# Substitutions in a Small Helical Binder for a DUF2199 Domain

The target is a DUF2199 domain-containing protein from an Omnitrophica bacterium; "DUF" marks a domain of unknown function. The binder is an 88-residue helical minibinder. Every structure here is modelled, and every effect on binding is a model's in silico judgement of the interface, not a measurement.

Target sequence: MNEERRICSVCGEFHPQAEMELAFRRPDLVCELPVAEREADCLESDDICILRKEHYFIRAVLPMPVADRKEPYRIGLWVEVDKVDFQRVHALWDDPAQADEPPFAVRIANHIPQLPQTLGLSASLQLTGRTTRPEISIGDPAHPLYTEQQDGIDMGRIDEYNHLF

Starting design: MARILRELRNFLRQLAEVAEEMERARDPEERREARRRFIDLVIDAFFFIRANRDSLSDEDNQRIYRILRSYARRLGLEDILDMLEGRR

Computed backbone of the complex, before any changes:
Amino acid sequence: MNEERRICSVCGEFHPQAEMELAFRRPDLVCELPVAEREADCLESDDICILRKEHYFIRAVLPMPVADRKEPYRIGLWVEVDKVDFQRVHALWDDPAQADEPPFAVRIANHIPQLPQTLGLSASLQLTGRTTRPEISIGDPAHPLYTEQQDGIDMGRIDEYNHLF
Amino acid sequence: MARILRELRNFLRQLAEVAEEMERARDPEERREARRRFIDLVIDAFFFIRANRDSLSDEDNQRIYRILRSYARRLGLEDILDMLEGRR
Repeated sequence: MNEERRICSVCGEFHPQAEMELAFRRPDLVCELPVAEREADCLESDDICILRKEHYFIRAVLPMPVADRKEPYRIGLWVEVDKVDFQRVHALWDDPAQADEPPFAVRIANHIPQLPQTLGLSASLQLTGRTTRPEISIGDPAHPLYTEQQDGIDMGRIDEYNHLF
Repeated sequence: MARILRELRNFLRQLAEVAEEMERARDPEERREARRRFIDLVIDAFFFIRANRDSLSDEDNQRIYRILRSYARRLGLEDILDMLEGRR
């Protein structure tokens, strides 16, 4: 039985590479707020964030194929939608046919440090079912993240993504 | 305190109106519209609690939450509250 093992260069502890995926706790706009303002101005849950009834965010996953492996690498991140689309997603939240809804136009709400600026990057959001998080497809072919999502990444690239913890 | 009670009363009236609209909806589009209004009202309630946190007790907050859940349960929409609270 061979598991690829790595010692984290930041903390010095053993982390099995296949168990780690990059994830963002909050949209960047919310992370930038002082705690007192966040507590007053944001409504947050595991899957949504609403800032001042002006910005509407949904938690999603960005899947990327991995060479020589069936399971994708998934970045957990936030997207911004306009209010009308947010209301539609919310209304479909418990609908067993939600995946039939066409994808929503969204913008990435986190910057991924291993990439050129991703904050504001155009994407689409596909609802996937009542018990699964929506999935993101990058919409700008000029951004390297689009190419990685289309072509896939290798284990070395996964290690680069995972070094932000 | 008079402003908070007035806003709460107006909020409760709107909840009752939406519940009646959903129960009387004749087609899927009318039901979807009422559902959108319910979602908006629930969001407004969560922000109302935050805006008045210095004036509302924990007991007041729990009462407002219980009223919201009672309407949500009546309408079969408890998942809307669960989504905002992080319960799925």

The starting design folds as a small bundle of helices, but the model can't place it on the target with confidence. Its contacts are therefore unknown, and reasoning about it has to lean on side-chain chemistry alone. Each mutant below is compared with the best design so far, which at the outset is this one.

## 1. F47W/G76L

What happens when F47, in helix 2 of the binder, becomes a larger aromatic, and G76, in a loop, gains a greasy side chain?

Predicted affinity falls for the F47W/G76L mutant, so the starting design stays the best so far. Neither version has a reliably placed interface. Tryptophan is bulkier than phenylalanine, and leucine is far bulkier than glycine, so added size may be the trouble, but the pair can't be untangled.

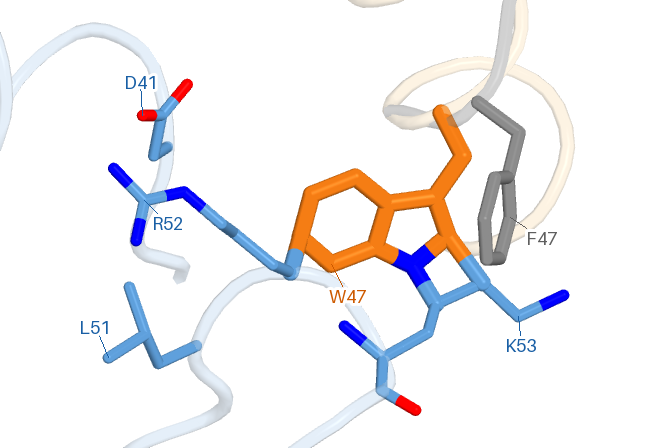
Close-up of F47W, with the old side chain in gray, the new one in orange and target residues D41, L51, R52 and K53 in blue; the old binder is laid onto the new pose. Here and below, any dashes link polar atoms that lie close in one sampled model; a bond that most other predictions lack is treated as absent in the text.

## 2. I39R

Can I39, a hydrophobic residue in helix 2, be exchanged for a long, positively charged arginine?

The I39R substitution is predicted to be deleterious, and the starting design is kept. No trustworthy contacts exist before or after. A plausible reading is that this position prefers a greasy side chain to a charged one.

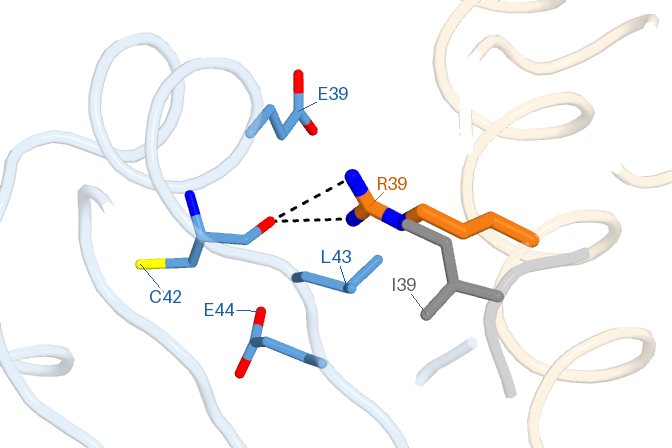
Close-up of I39R beside target residues E39, C42, L43 and E44, with the old binder laid onto the new pose.

## 3. R88Y

What does the binder's last residue, R88, do for binding if its charge is traded for an aromatic ring?

R88Y is inferior by the score, and the best design so far is unchanged. R88 sits in the loop after helix 4. The substitution removes a positive charge and adds a ring, but with neither pose settled, the contacts can't say which matters.

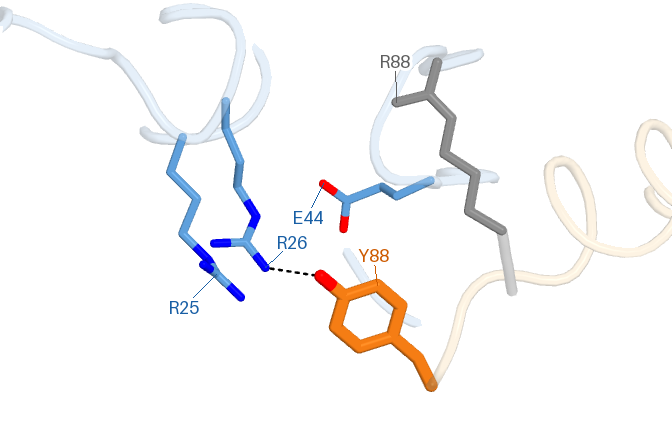
Close-up of R88Y beside target residues R25, R26 and E44, with the old binder laid onto the new pose.

## 4. D40Y

How does helix 2 respond when the acidic D40 becomes tyrosine?

Predicted affinity decreases, and the starting design is retained. Tyrosine has no negative charge here and is much larger than aspartate. Either change could be behind the loss, though no dependable contact is available to support the idea.

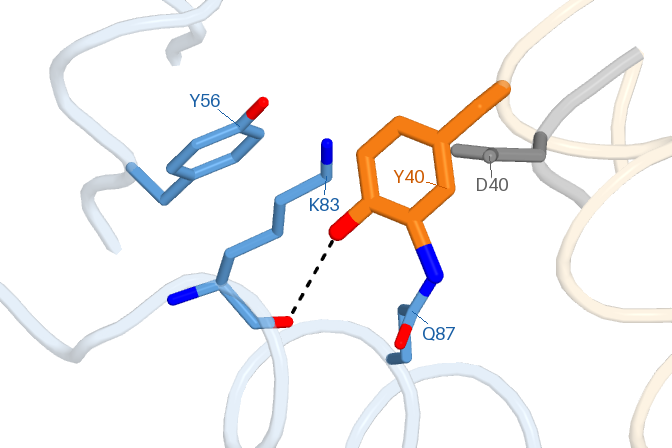
Close-up of D40Y beside target residues Y56, K83 and Q87.

## 5. M83I

Is one hydrophobic residue as good as another at M83, in helix 4?

The M83I mutant is predicted to diminish binding, so it is set aside. Both side chains are greasy, but methionine is longer and more flexible, while isoleucine is branched and stiffer. Shape, rather than polarity, may therefore be what counts, although the uncertain placement leaves this open.

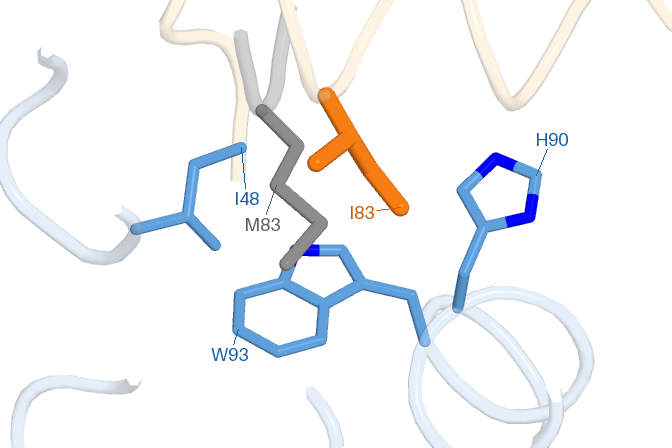
Close-up of M83I beside target residues I48, H90 and W93.

## 6. R53Y

What if R53, near the end of helix 2, swaps its positive charge for a tyrosine ring?

By the score, R53Y is inferior to the best design so far, which remains the starting one. The substitution gives up a charge and a long, flexible chain. With no confident interface in either model, the cause stays unexplained.

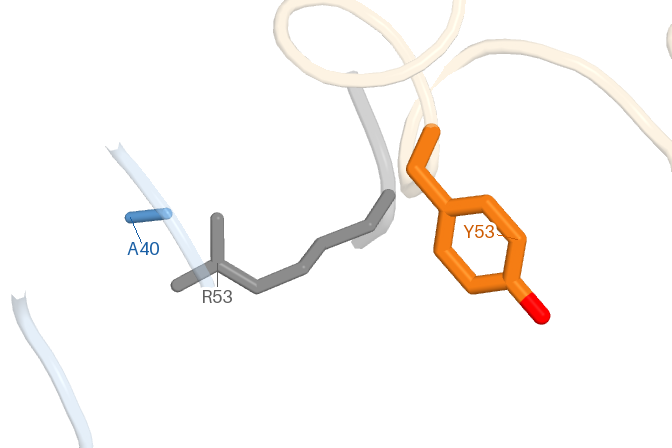
Close-up of R53Y beside target residue A40.

## 7. I80E

Helix 4 carries a hydrophobic I80; what does a negative charge do there?

I80E is predicted to be neutral, and the starting design is carried on. This is a drastic change of chemistry, so the flat result is notable. It can't be read as proof that the position is unimportant, because the model doesn't know where either version sits.

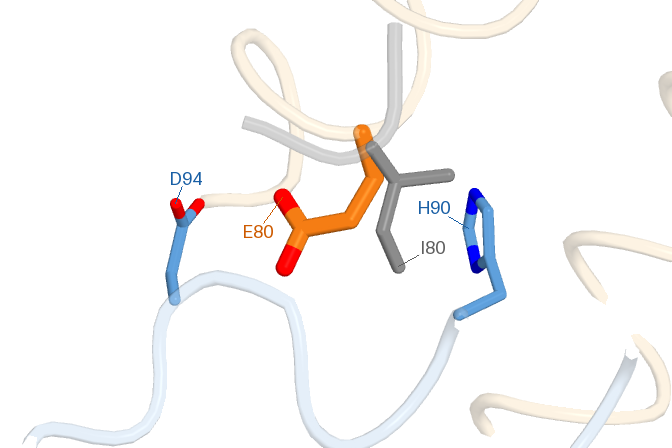
Close-up of I80E beside target residues H90 and D94.

## 8. E85D

Does shortening an acidic side chain at E85, also in helix 4, alter the prediction?

Predicted affinity stays about level with E85D, so nothing is adopted. The charge is preserved and only a little length is lost, which may be why the effect is so small. No reliable target contact is seen for either residue.

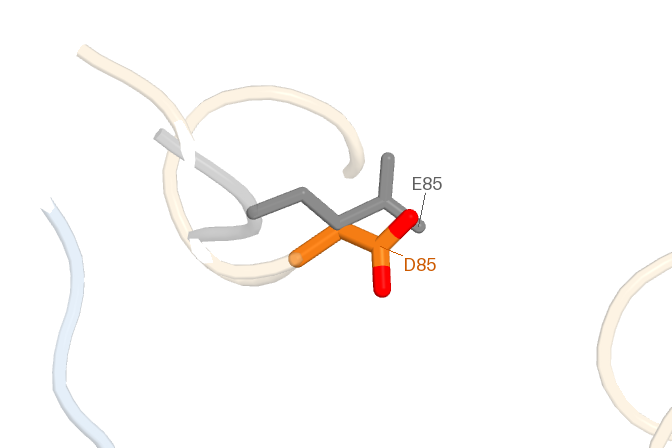
Close-up of E85D, with no target residue close enough to be drawn.

## 9. F46D/D79N

What comes of replacing F46 in helix 2 with an acid while D79 in helix 4 loses its charge?

The double mutant is predicted to be deleterious, and the starting design still leads. F46D is the more radical substitution, turning a large aromatic into a small charged residue, while D79N keeps nearly the same size. Even so, the two are tried together, so the blame can't be assigned.

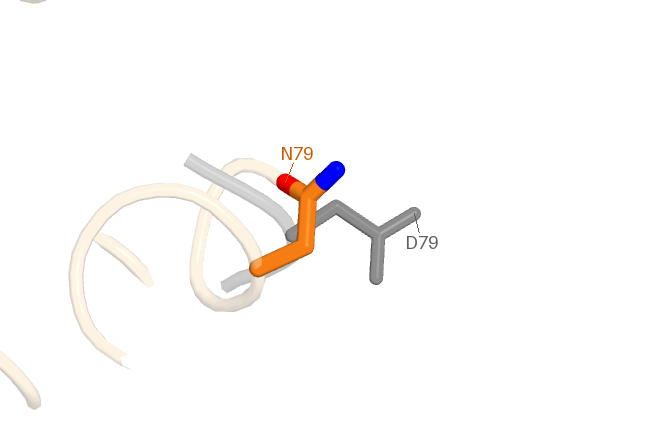
Close-up of D79N, with the old binder laid onto the new pose and no target residue close enough to be drawn.

## 10. R35K

Can a like-for-like swap of positive charge, arginine to lysine at R35 in helix 2, make any difference?

R35K is predicted to boost binding, and it becomes the best design so far. It also comes with an interface the model places confidently. K35's side chain hydrogen-bonds to the backbone of the target's A91 and lies against that small residue. Lysine's slimmer end group may suit the spot better, but the old contacts are unknown, so a direct comparison isn't possible.

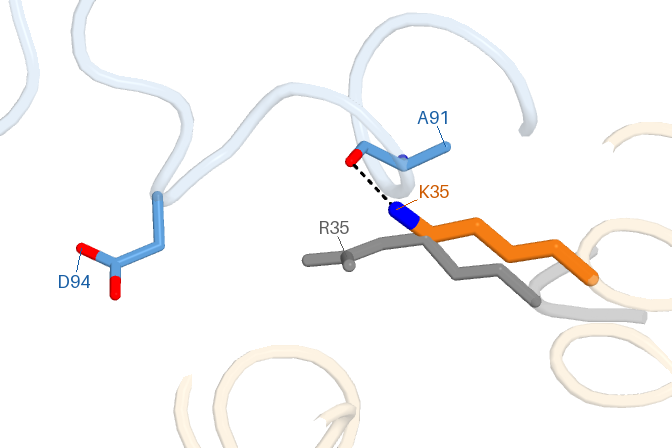
Close-up of R35K beside target residues A91 and D94.

## 11. D40N

With the R35K design as the reference, what does D40 lose if its charge goes but its size hardly changes?

Predicted affinity falls sharply, and the R35K design is kept. In that design, D40 forms a salt bridge with the target's K83 and a hydrogen bond to its Q87. Asparagine can't form the salt bridge, which probably contributes to the drop. The mutant no longer has a confident placement.

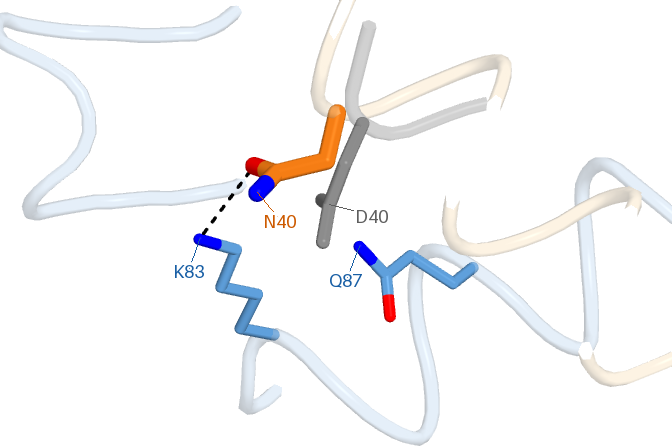
Close-up of D40N beside target residues K83 and Q87.

## 12. R32V

R32, in helix 2, has no lasting contact with the target. What does a small hydrophobic residue do in its place?

R32V is superior by a wide margin in the score and is carried forward on top of R35K. V32 now rests against the target's R88 and L92. Elsewhere, the binder's E29 gains a salt bridge with target R88, and F47 settles against R52. A likely reason is that valine suits L92 and removes a positive charge from the neighborhood of R88.

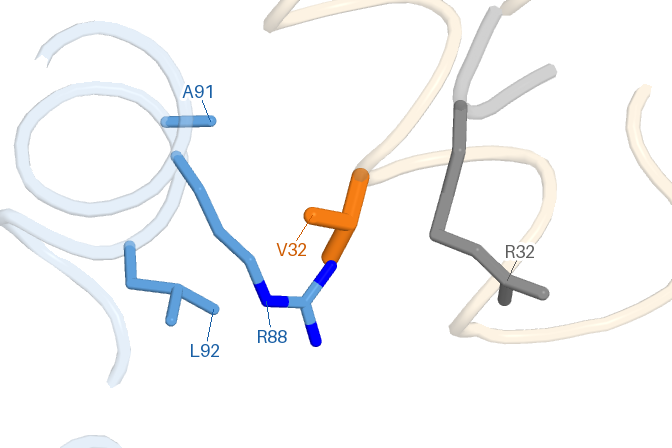
Close-up of R32V beside target residues R88, A91 and L92.

## 13. A34L/R50K

What follows from enlarging A34 and changing R50 to lysine, both in helix 2?

Predicted affinity rises, and the A34L/R50K mutant is now the best design so far. R50 hydrogen-bonds to the backbone of target residues E39 and C42; K50 keeps the bond to E39 and lies against A40. L34, like A34, has no steady contact with the target. E29 also ends up near the target's E101, a like charge that should not help. The contacts don't clearly account for the gain, and the two substitutions can't be credited separately.

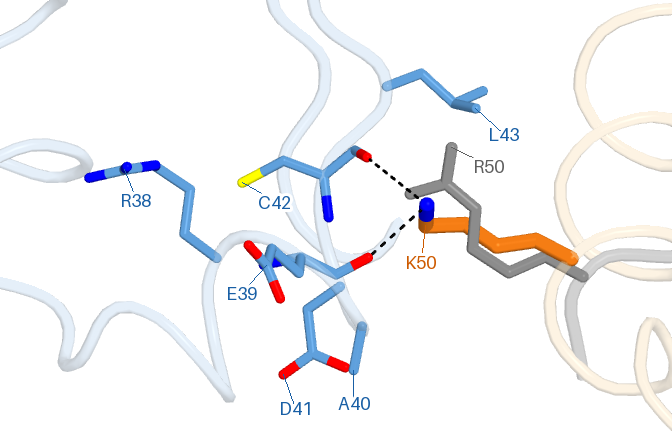
Close-up of R50K beside target residues R38, E39, A40, D41, C42 and L43.

## 14. D44N

D44, in helix 2, forms a salt bridge with the target's K53. What if the charge is removed?

The D44N substitution is predicted to be strongly deleterious, and the A34L/R50K design stays in place. N44 has no lasting contact with the target, and the whole binder is modelled in a different pose. Loss of the attraction between opposite charges is the likeliest reason.

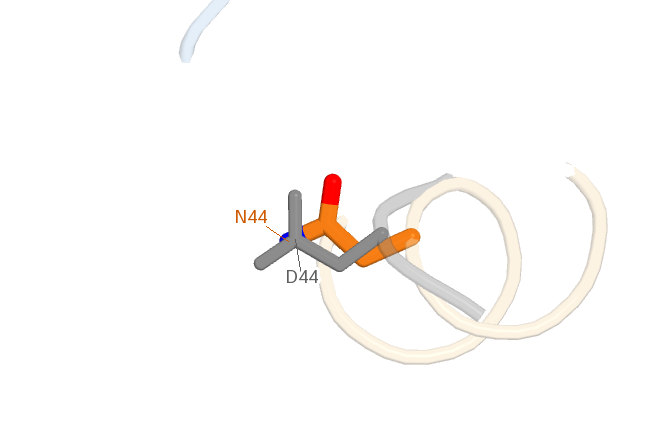
Close-up of D44N, with the old binder laid onto the new pose and no target residue close enough to be drawn.

## 15. I43V

Does trimming I43, in helix 2, to the slightly smaller valine matter?

I43V is predicted to be about neutral, so the best design so far doesn't change. I43 touches the target's I50 and F86; V43 keeps I50 but loses F86, and D40 no longer lies against Q87. Valine is still hydrophobic, which may be why the loss costs so little.

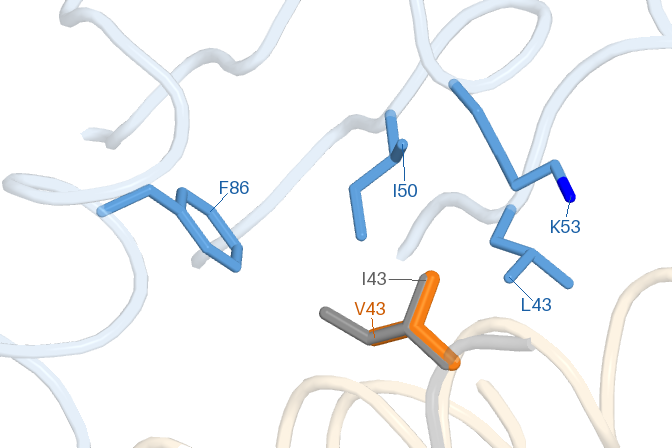
Close-up of I43V beside target residues L43, I50, K53 and F86.

## 16. I80Q

I80 lies against the target's H90. Could a polar glutamine there do more?

Predicted affinity drops steeply, and I80Q is not adopted. Yet Q80 keeps H90 and adds hydrogen bonds, from its side chain to D94 and the backbone of A91, and from its own backbone to H90. At the same time, V32 loses its contacts with R88 and L92, which may account for part of the fall. The new contacts alone would not foretell this result.

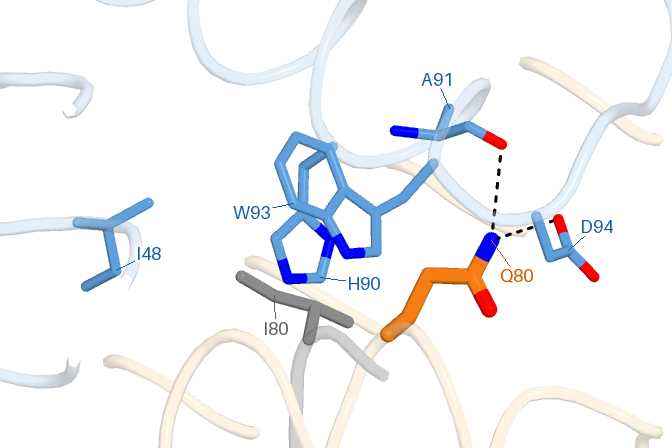
Close-up of I80Q beside target residues I48, H90, A91, W93 and D94.

## 17. I39L/I80Q

How does the same glutamine fare when I39, in helix 2, also becomes leucine?

The I39L/I80Q mutant is inferior by the score to the A34L/R50K design, which remains the best. I39 touches Q87, H90 and A91, while L39 keeps only H90. Q80 again gains hydrogen bonds, and D79 forms a salt bridge with the target's R130. Against that, V32 loses R88, and R36 loses its hydrogen bond to Q87. Thinner contact around Q87 may contribute, but the pair hides each residue's share.

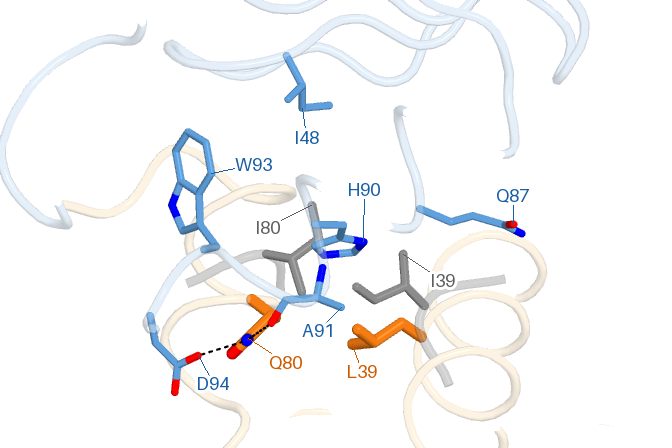
Close-up of I39L and I80Q beside target residues I48, Q87, H90, A91, W93 and D94.

## The final design

The best design overall carries R32V, A34L, R35K and R50K, and is predicted to bind far better than the starting one.

Final design: MARILRELRNFLRQLAEVAEEMERARDPEERVELKRRFIDLVIDAFFFIKANRDSLSDEDNQRIYRILRSYARRLGLEDILDMLEGRR

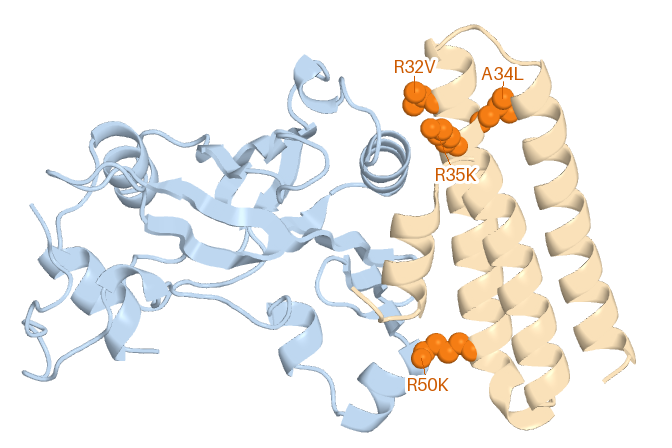
The whole final complex, with the target in pale blue, the binder in pale orange and the side chains that differ from the start as orange spheres.

## What this target wants from a binder

The predictions favor a helix 2 that combines acids with greasy residues. D40 and D44 pair with the target's K83 and K53, and both need their negative charge: the near-identical asparagine is heavily penalized at either position. E29 pairs with R88 but sits close to E101, and it is untested.

Between these charges, hydrophobic side chains carry the contact. V32 meets R88 and L92, I39 meets Q87, H90 and A91, and I43, F46 and F47 cover L43, I50 and their neighbors. Position 43 accepts valine, whereas arginine at 39 is disfavored. The warnings against tryptophan at 47 and aspartate at 46 come from double mutants, so they are weaker.

Lysine is favored over arginine at 35, beside A91. At 50 it is a reasonable choice, though it arrives together with A34L.

On helix 4, M83 reaches I48, H90 and W93, and isoleucine looks like a poor replacement. I80 is best left hydrophobic in the final setting, since glutamine scores badly despite its extra hydrogen bonds; glutamate's neutral result belongs to the unplaced starting design. R88 meets the S45–D47 loop through its backbone, so the predicted cost of tyrosine there remains unexplained.

Above all, avoid neutralizing the acids that face the lysines, and don't assume that more hydrogen bonds mean a better predicted binder.